Designing an antibody Fv against Babesia TRM112

An aspartate flanked by cysteine and basic residues sits at the heart of this site on the Babesia multifunctional methyltransferase subunit TRM112. Nothing here is measured in a laboratory: structures and binding effects alike are computed predictions.

Target: MRLITHNLIMCNTDKCVGGYPLRISLSIEDNACKTEPQVLNPQFIRKIIKRMDYPVLVEAAKSIGLQLPSTYSEEDLEDEKFIAHIHHCILEFHVLEATMQCPKCDRVYKVSKGIPNMLHVESVD

Starting Fv: VH: EVQLVQSGAEVKKPGASVKVSCKASGYGFTDWILHWVRQAPGQGLEWMGRIVPLSGLTNYAQKFQGRVTMTRDTSISTAYMELSRLRSDDTAVYYCARGPTGYWGQGTLVTVSS VL: QSVLTQPPSVSEAPRQRVTISCSGSSSLLGKSDVHWYQQLPGKAPKLLIYYDNKRAAGVSDRFSGSKSGTSASLAISGLQSEDEADYYCAAADLSLQALVFGGGTKLTVL

Co-folded model of the target and the binder:
């Protein structure tokens, strides 16, 4: 799972009212993550970062051992180092084994082999 | 049907430990966070902590940090809460609960007396 | 630090309406949904209202919830003797990853 994907994922439990973002907890065992190089496209990064929920991206990055500035400016969008770092965080870093939890309903989701399992679970009351 | 069935009542002396179990059935045990809440006689509900059964990750109320341990065995769909160095003011009914919108266990009375 | 404050007791006559208040900080109630539980004597708590105003399955429409700013309310209309119970509000403290309960309110139906 890449952070570009995580930024779009919401809780889908029937009784949940738009739980977001899901909190990531990396597995402490084995290779829970990996980096796979991707060709940098700076224009794509400048466009996509404006469409992402950036505060959510910052918190997600922190939860997996990455660092991002708490805010960014228009000057940062022309900074090649900033653009490359965003590219690394959202496209090159892969979460392979983790849990995610909904902050609203306590639903737990599993990330396994890089795939978030978002199957619906009935809330039985 | 969803059920959280807790272990039976216990009587302990000051300084001892107690371990309460909570067996889940009727739902995917690892799909939901489980909370532990206690209630002293004539008192309100007091949150003790929570566990993520899939990962085993825990978070404890500051008051119980260092005295409480929450664990689970996913093979038998059972959560455990252990409270150490018991005092008379730990006398309470102890509950497990599945998230803030889910079911509660029936409660386990723990009495700490000399 | 995180505290939810409820009145210790409320009372009202049968068939009347009562409200139970729950107040907290902006960092708690301004950011988190409120849940309400009914506890009958000798019983485990039972969910009544979740996410401020949604009734749990099987809960009468005599029960309703609302939240405005740092204050939440549980309203019970058409009071009946079986409504005599303790009522608790709860909210998640997102920064501490903790659940906070109010002190509870004992409802007496005169």
């Amino acid at each position: 799972m890449r952070l570009i994907t995580h930024n779009l994922i919401m809780c889908n439990t029937d009784k949940c009212v738009g739980g977001y973002p899901l909190r990531i907890s990396l597995s402490i065992e084995d290779n829970a993550c990996k980096t796979e190089p991707q060709v940098l496209n700076p224009q794509f990064i400048r466009k996509i970062i404006k469409r992402m929920d950036y505060p959510v991206l910052v918190e997600a990055a922190k939860s997996i051992g990455l660092q991002l500035p708490s805010t960014y400016s228009e000057e940062d969008l022309e900074d090649e180092k900033f653009i490359a770092h965003i590219h690394h965080c959202i496209l090159e870093f892969h979460v392979l084994e983790a849990t995610m939890q909904c902050p609203k309903c306590d639903r737990v989701y599993k990330v396994s082999k890089g795939i978030p399992n978002m199957l619906h679970v009935e809330s039985v009351d | 049907e969803v059920q959280l069935v807790q272990s039976g009542a216990e009587v302990k002396k000051p300084g001892a430990s107690v371990k309460v179990s909570c067996k889940a059935s009727g739902y995917g045990f690892t799909d939901w966070i489980l909370h532990w809440v206690r209630q002293a006689p004539g008192q309100g509900l007091e949150w003790m902590g929570r566990i993520v059964p899939l990962s085993g990750l825990t978070n404890y109320a500051q008051k119980f940090q260092g005295r409480v341990t929450m664990t689970r065995d996913t093979s038998i769909s059972t959560a455990y809460m252990e409270l150490s160095r018991l005092r008379s003011d730990d006398t309470a009914v102890y509950y497990c609960a599945r998230g803030p919108t889910g079911y509660w266990g029936q409660g386990t009375l723990v009495t700490v007396s000399s | 630090q995180s505290v939810l404050t409820q009145p210790p007791s409320v009372s009202e006559a049968p068939r009347q309406r009562v409200t139970i208040s729950c107040s907290g900080s902006s960092s708690l109630l301004g950011k988190s949904d409120v849940h309400w539980y009914q506890q009958l004597p000798g019983k485990a708590p039972k969910l009544l209202i979740y996410y401020d105003n949604k009734r749990a399955a099987g809960v009468s429409d005599r029960f309703s919830g609302s939240k405005s700013g740092t204050s939440a309310s549980l309203a019970i209309s058409g009071l009946q003797s079986e409504d005599e119970a303790d009522y608790y509000c709860a909210a998640a403290d997102l920064s501490l990853q903790a659940l906070v309960f109010g002190g509870g309110t004992k409802l007496t139906v005169l």

Binder residues carry the prefix H: (heavy) or L: (light), target residues carry none, and numbering is sequential along each chain. The aspartate is D106, and it initially hydrogen-bonds to H:H35 and the backbone of H:I33. Nearby, H:W32 lies against T13, C105 and R107, while L:D33 forms a salt bridge with K104. Each mutant is made from, and compared with, the best design so far.

1. With H:D31→H in CDR-H1, predicted affinity falls sharply. The aspartate pairs its backbone with that of V108, whereas the mutant cannot be placed reliably on the target. Histidine could offer the same backbone bond, so that contact does not explain the fall. Losing a negative charge near R107 and K110 may matter.

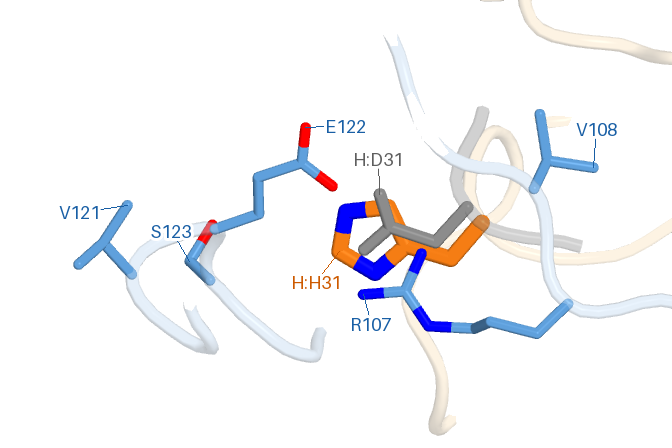
H:D31→H near R107 and V108, with the old side chain gray, the new one orange and target residues blue. In every panel, a dashed line is a polar contact in that particular model; the description keeps to bonds found in a majority of the models.

2. Combining H:P100→A in CDR-H3 with L:A92→G in CDR-L3 gives a poorer predicted binder. Proline rests against D106, and alanine makes a backbone hydrogen bond to it instead. Neither residue at L:92 keeps steady contact. Elsewhere, L:L94 gains P103 and L:Y51 loses its bond to the K104 backbone. Both substitutions may loosen their loops, but their effects cannot be separated.

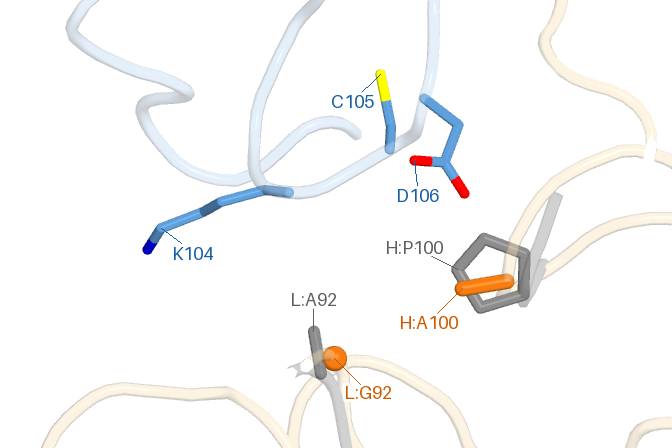
H:P100→A and L:A92→G, shown with K104, C105 and D106.

3. Predicted binding is essentially unchanged by H:P100→T together with L:L94→D in CDR-L3. Threonine trades proline's packing for hydrogen bonds to D106 and the K104 backbone. Aspartate keeps the backbone bond to R23 and adds a salt bridge. These polar contacts may only repay the cost of displacing water, and the starting design is retained.

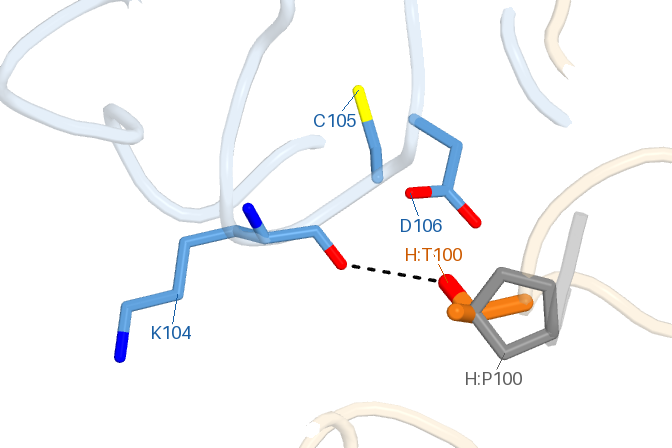
H:P100→T beside K104, C105 and D106.

4. Predicted affinity rises with H:S55→Q in CDR-H2 and L:Q97→Y in CDR-L3. Serine only grazes T99, but the longer glutamine packs against it and hydrogen-bonds to both T99 and the S25 backbone. Tyrosine lays its ring against R23, which the old glutamine hardly reaches, although H:V2 leaves V124. Either substitution may supply the gain, and both are carried forward.

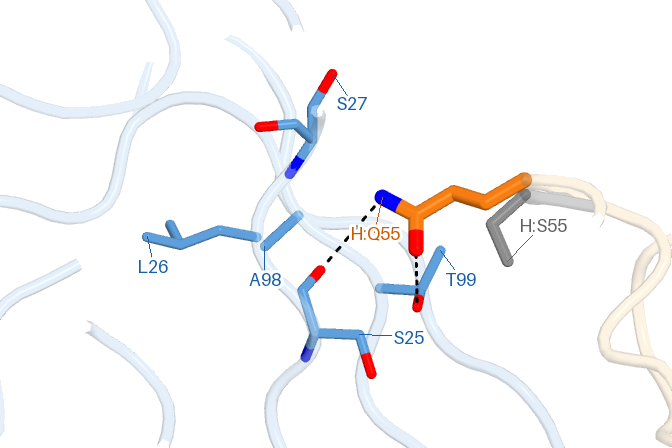
H:S55→Q among S25, L26 and T99.

5. The framework substitution L:Y50→L leaves predicted binding about the same. Tyrosine by now only brushes K15, and leucine makes no lasting contact. L:Y51 also loses its bond to the K104 backbone. The ring seems to contribute little, and the substitution is not kept.

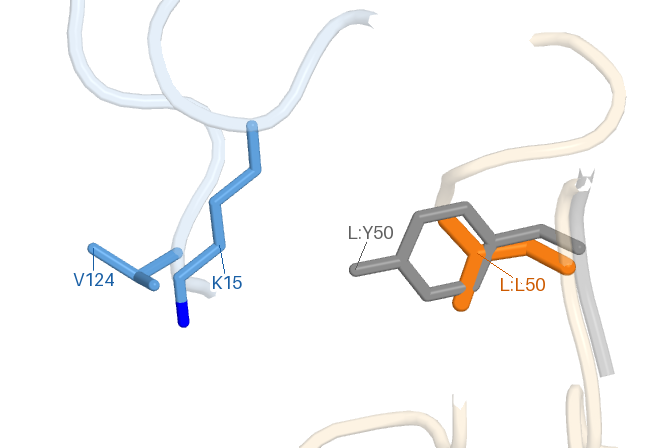
L:Y50→L with K15 and V124.

6. H:Q55→L plus L:Y51→I in CDR-L2 yields a much poorer predicted binder, with no trustworthy binding arrangement. Leucine cannot reproduce glutamine's hydrogen bonds to T99 and the S25 backbone. Isoleucine lacks both the ring that covers C16, V17 and K104 and the hydroxyl that can bond to the K104 backbone. Either loss could be responsible.

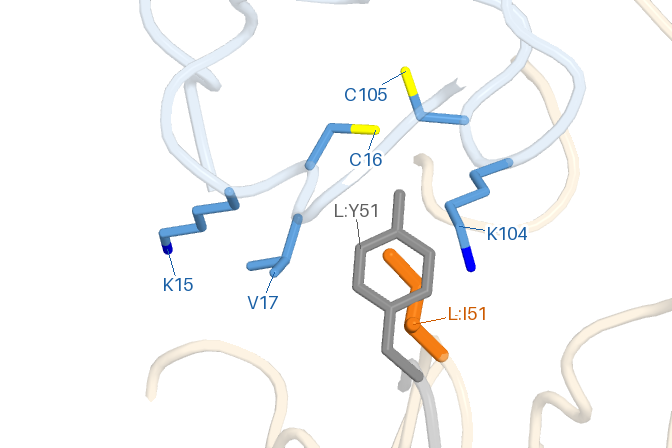
L:Y51→I near C16, V17 and K104.

7. With H:G99→K and H:P100→Q in CDR-H3, predicted affinity increases. Glycine scarcely meets D106, whereas lysine packs against it, forms a salt bridge with it and bonds to the K104 backbone. Glutamine shifts the neighboring contact from D106 to C105, adding a bond to its backbone. H:V2 regains V124, and L:Y51 gives up its bond to K104. Charge pairing is a plausible cause, though untested alone. This becomes the best design so far.

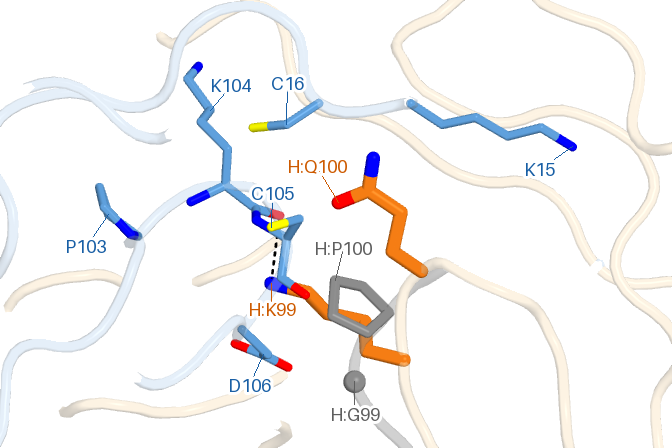
H:G99→K and H:P100→Q beside K104, C105 and D106.

8. Predicted binding is greatly reduced by H:Q55→T with L:Y97→Q, and the model finds no convincing complex. Threonine is probably too short to span T99 and the S25 backbone, while glutamine removes the ring from R23. The starting design manages with a short H:55 and this same glutamine, however, so the contacts leave the size of the fall unexplained.

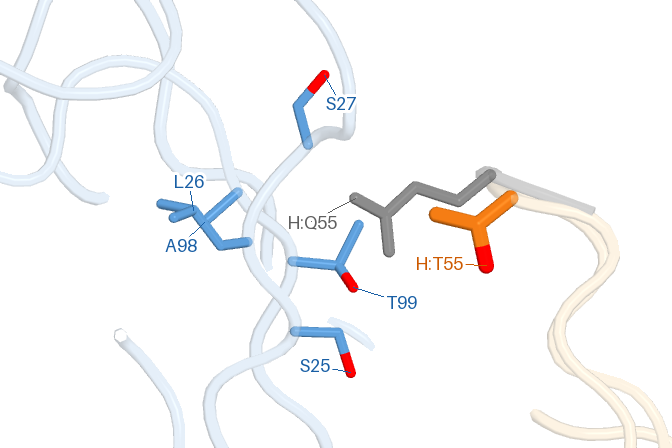
H:Q55→T facing S25, L26 and T99.

9. H:T101→N in CDR-H3 makes a better predicted binder. Threonine is at the limit of contact with S123, and asparagine settles against it. H:R98 also gains a hydrogen bond to the S123 backbone, and L:Y97 gains one to R23. This lone substitution may help by seating the loop against the target's C-terminal tail. It is carried forward.

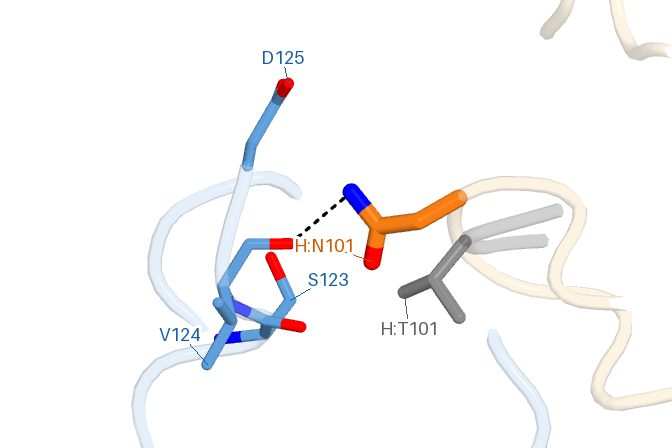
H:T101→N next to S123, V124 and D125.

10. Predicted affinity decreases with H:L54→H in CDR-H2 and H:N101→Q. Histidine keeps leucine's contacts with T99 and K110 but misses the hydrophobic V108. The longer glutamine bonds to S123 and reaches D125, yet H:W32 and H:R98 lose S123. H:R50 approaches the like-charged R23, which loses its bond to L:Y97. New bonds from H:T30 and H:D31 to K110 apparently do not compensate.

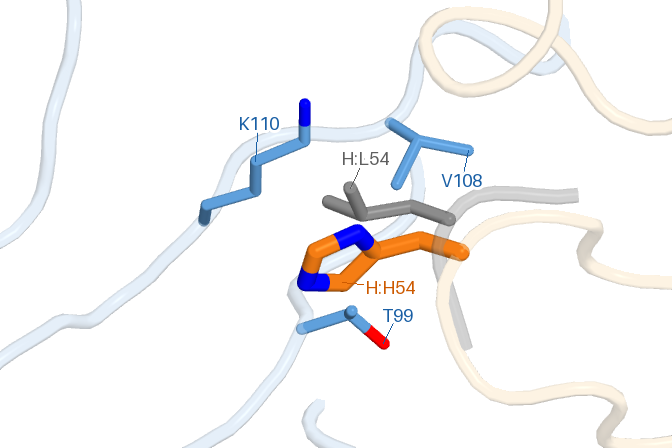
H:L54→H against T99, V108 and K110.

11. When H:K99→Y is paired with L:D33→Q in CDR-L1, predicted affinity falls steeply. Tyrosine offers only a backbone bond to D106 in place of lysine's salt bridge and packing. Glutamine merely skims V17 and K104, ending the salt bridge to K104. Contacts with S123 and L26 also slip. Losing charge pairing on these neighboring target residues is a likely cause, though neither substitution is isolated.

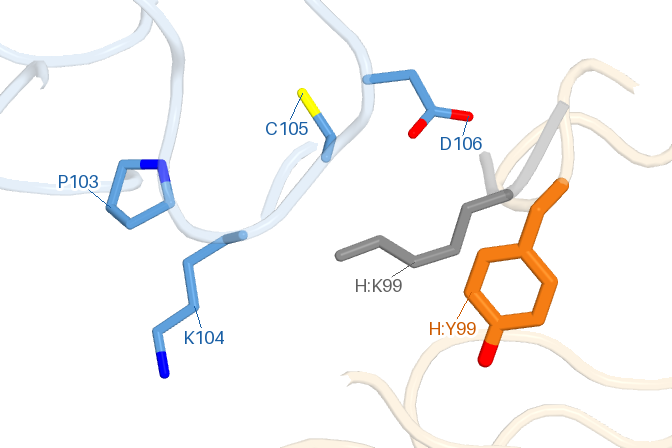
H:K99→Y with P103, K104, C105 and D106.

12. L:L94→N has no clear effect on predicted binding and is not adopted. The backbone bond to R23 persists, as it does with aspartate, while side-chain packing moves from P103 to R23. H:R50 leaves Q101 and nears R23, and L:Y97 loses its hydrogen bond. A contact made through the backbone may explain this position's tolerance.

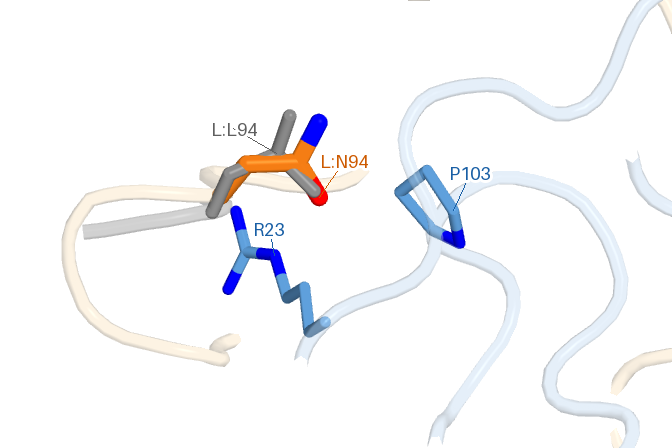
L:L94→N near R23 and P103.

13. After L:Y97→I, predicted affinity holds roughly steady. Isoleucine still packs against R23 but cannot supply tyrosine's hydrogen bond, and H:R50 again moves from Q101 toward R23. Nonpolar bulk therefore appears sufficient here. Tyrosine stays in the best design so far.

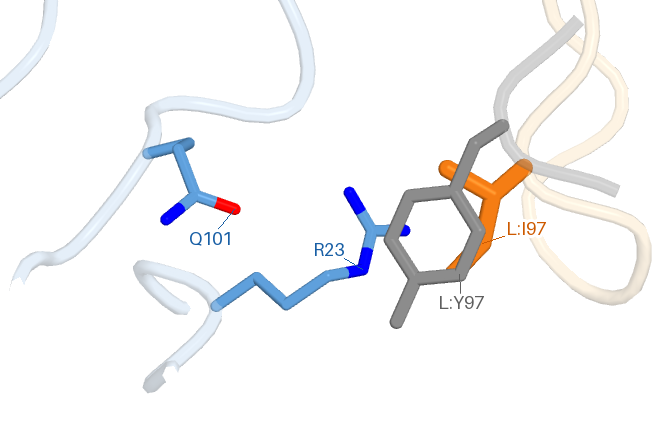
L:Y97→I alongside R23 and Q101.

14. Predicted binding is reduced by H:Q55→N with H:Q100→R. Asparagine holds T99, but the shorter amide misses the L26 backbone, to which glutamine now bonds. Arginine leaves C105 to bond with S123 and the D14 backbone, while H:W32, H:R98 and H:N101 all lose S123. The long side chain may displace the tail, though the lost L26 bond could also count.

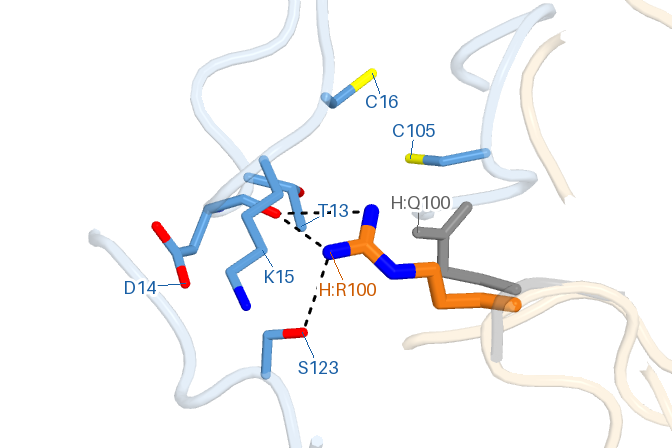
H:Q100→R among D14, C105 and S123.

15. H:T30→L in CDR-H1 combined with H:K99→G is a far poorer predicted binder, whose position on the target is unresolved. Threonine has only a glancing contact with V108, while glycine removes lysine's side-chain contacts with K104, C105 and D106. Earlier designs dock with glycine here, so the bulkier leucine or the changed CDR-H3 surroundings may share the blame.

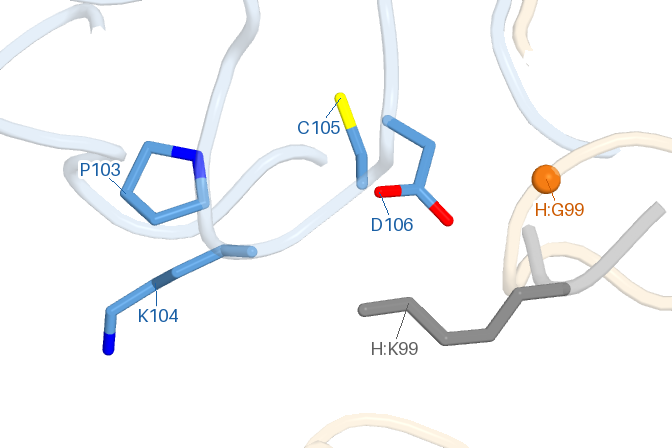
H:K99→G beside K104, C105 and D106.

16. Predicted affinity decreases markedly with H:R50→D in CDR-H2 and H:Q100→I. Arginine hydrogen-bonds to Q101, whereas aspartate has no stable contact. Isoleucine preserves the packing on C105. H:Y103 gains V124, but H:W32 loses D106 and S123, and H:Q55 loses L26. Since the Q101 bond is dispensable in mutants 12 and 13, the new negative charge or the branched isoleucine is the likelier cause.

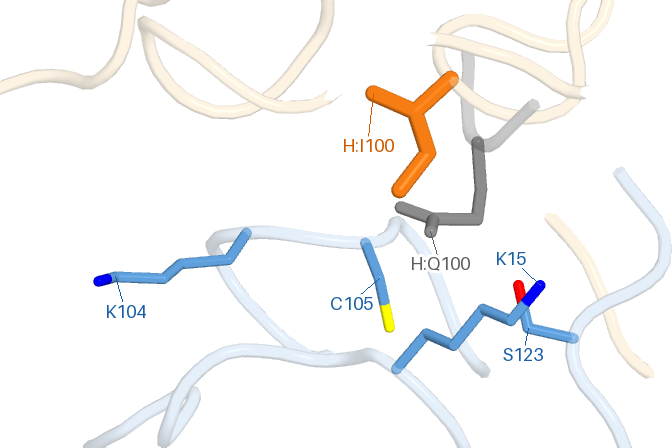
H:Q100→I with K104, C105 and S123.

The best design overall is mutant 9, carrying H:S55→Q, H:G99→K, H:P100→Q, H:T101→N and L:Q97→Y. Its predicted binding is greatly improved over the start, with moderate confidence in the modelled interface.

Final Fv: VH: EVQLVQSGAEVKKPGASVKVSCKASGYGFTDWILHWVRQAPGQGLEWMGRIVPLQGLTNYAQKFQGRVTMTRDTSISTAYMELSRLRSDDTAVYYCARKQNGYWGQGTLVTVSS VL: QSVLTQPPSVSEAPRQRVTISCSGSSSLLGKSDVHWYQQLPGKAPKLLIYYDNKRAAGVSDRFSGSKSGTSASLAISGLQSEDEADYYCAAADLSLYALVFGGGTKLTVL

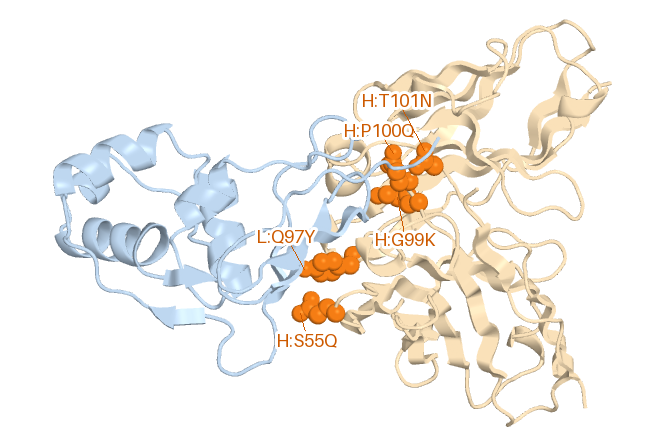
The final complex, with the target pale blue, the binder pale orange and side chains that differ from the start as orange spheres.

The predictions favor a binder that grips the stretch from K104 to V108. They support backbone pairing through H:D31 and H:I33, a hydrogen bond from H:H35 and aromatic cover from H:W32 and L:Y51. They also favor opposite charges, with lysine at H:99 facing D106 and aspartate at L:33 facing K104. Around this core, the preferred side chains are leucine at H:54 for V108, a long amide at H:55 for T99 and the adjacent backbone, glutamine at H:100 for C105, a short amide at H:101 for S123, and nonpolar bulk at L:97 for R23. Most of these preferences rest on paired substitutions and remain tentative, while L:50 and L:94 appear tolerant.

The same predictions argue against histidine at H:31 and, less directly, against removing the salt bridges, shortening H:55, stripping the ring from L:51, reversing the charge at H:50 or lengthening CDR-H3 side chains in ways that disturb S123.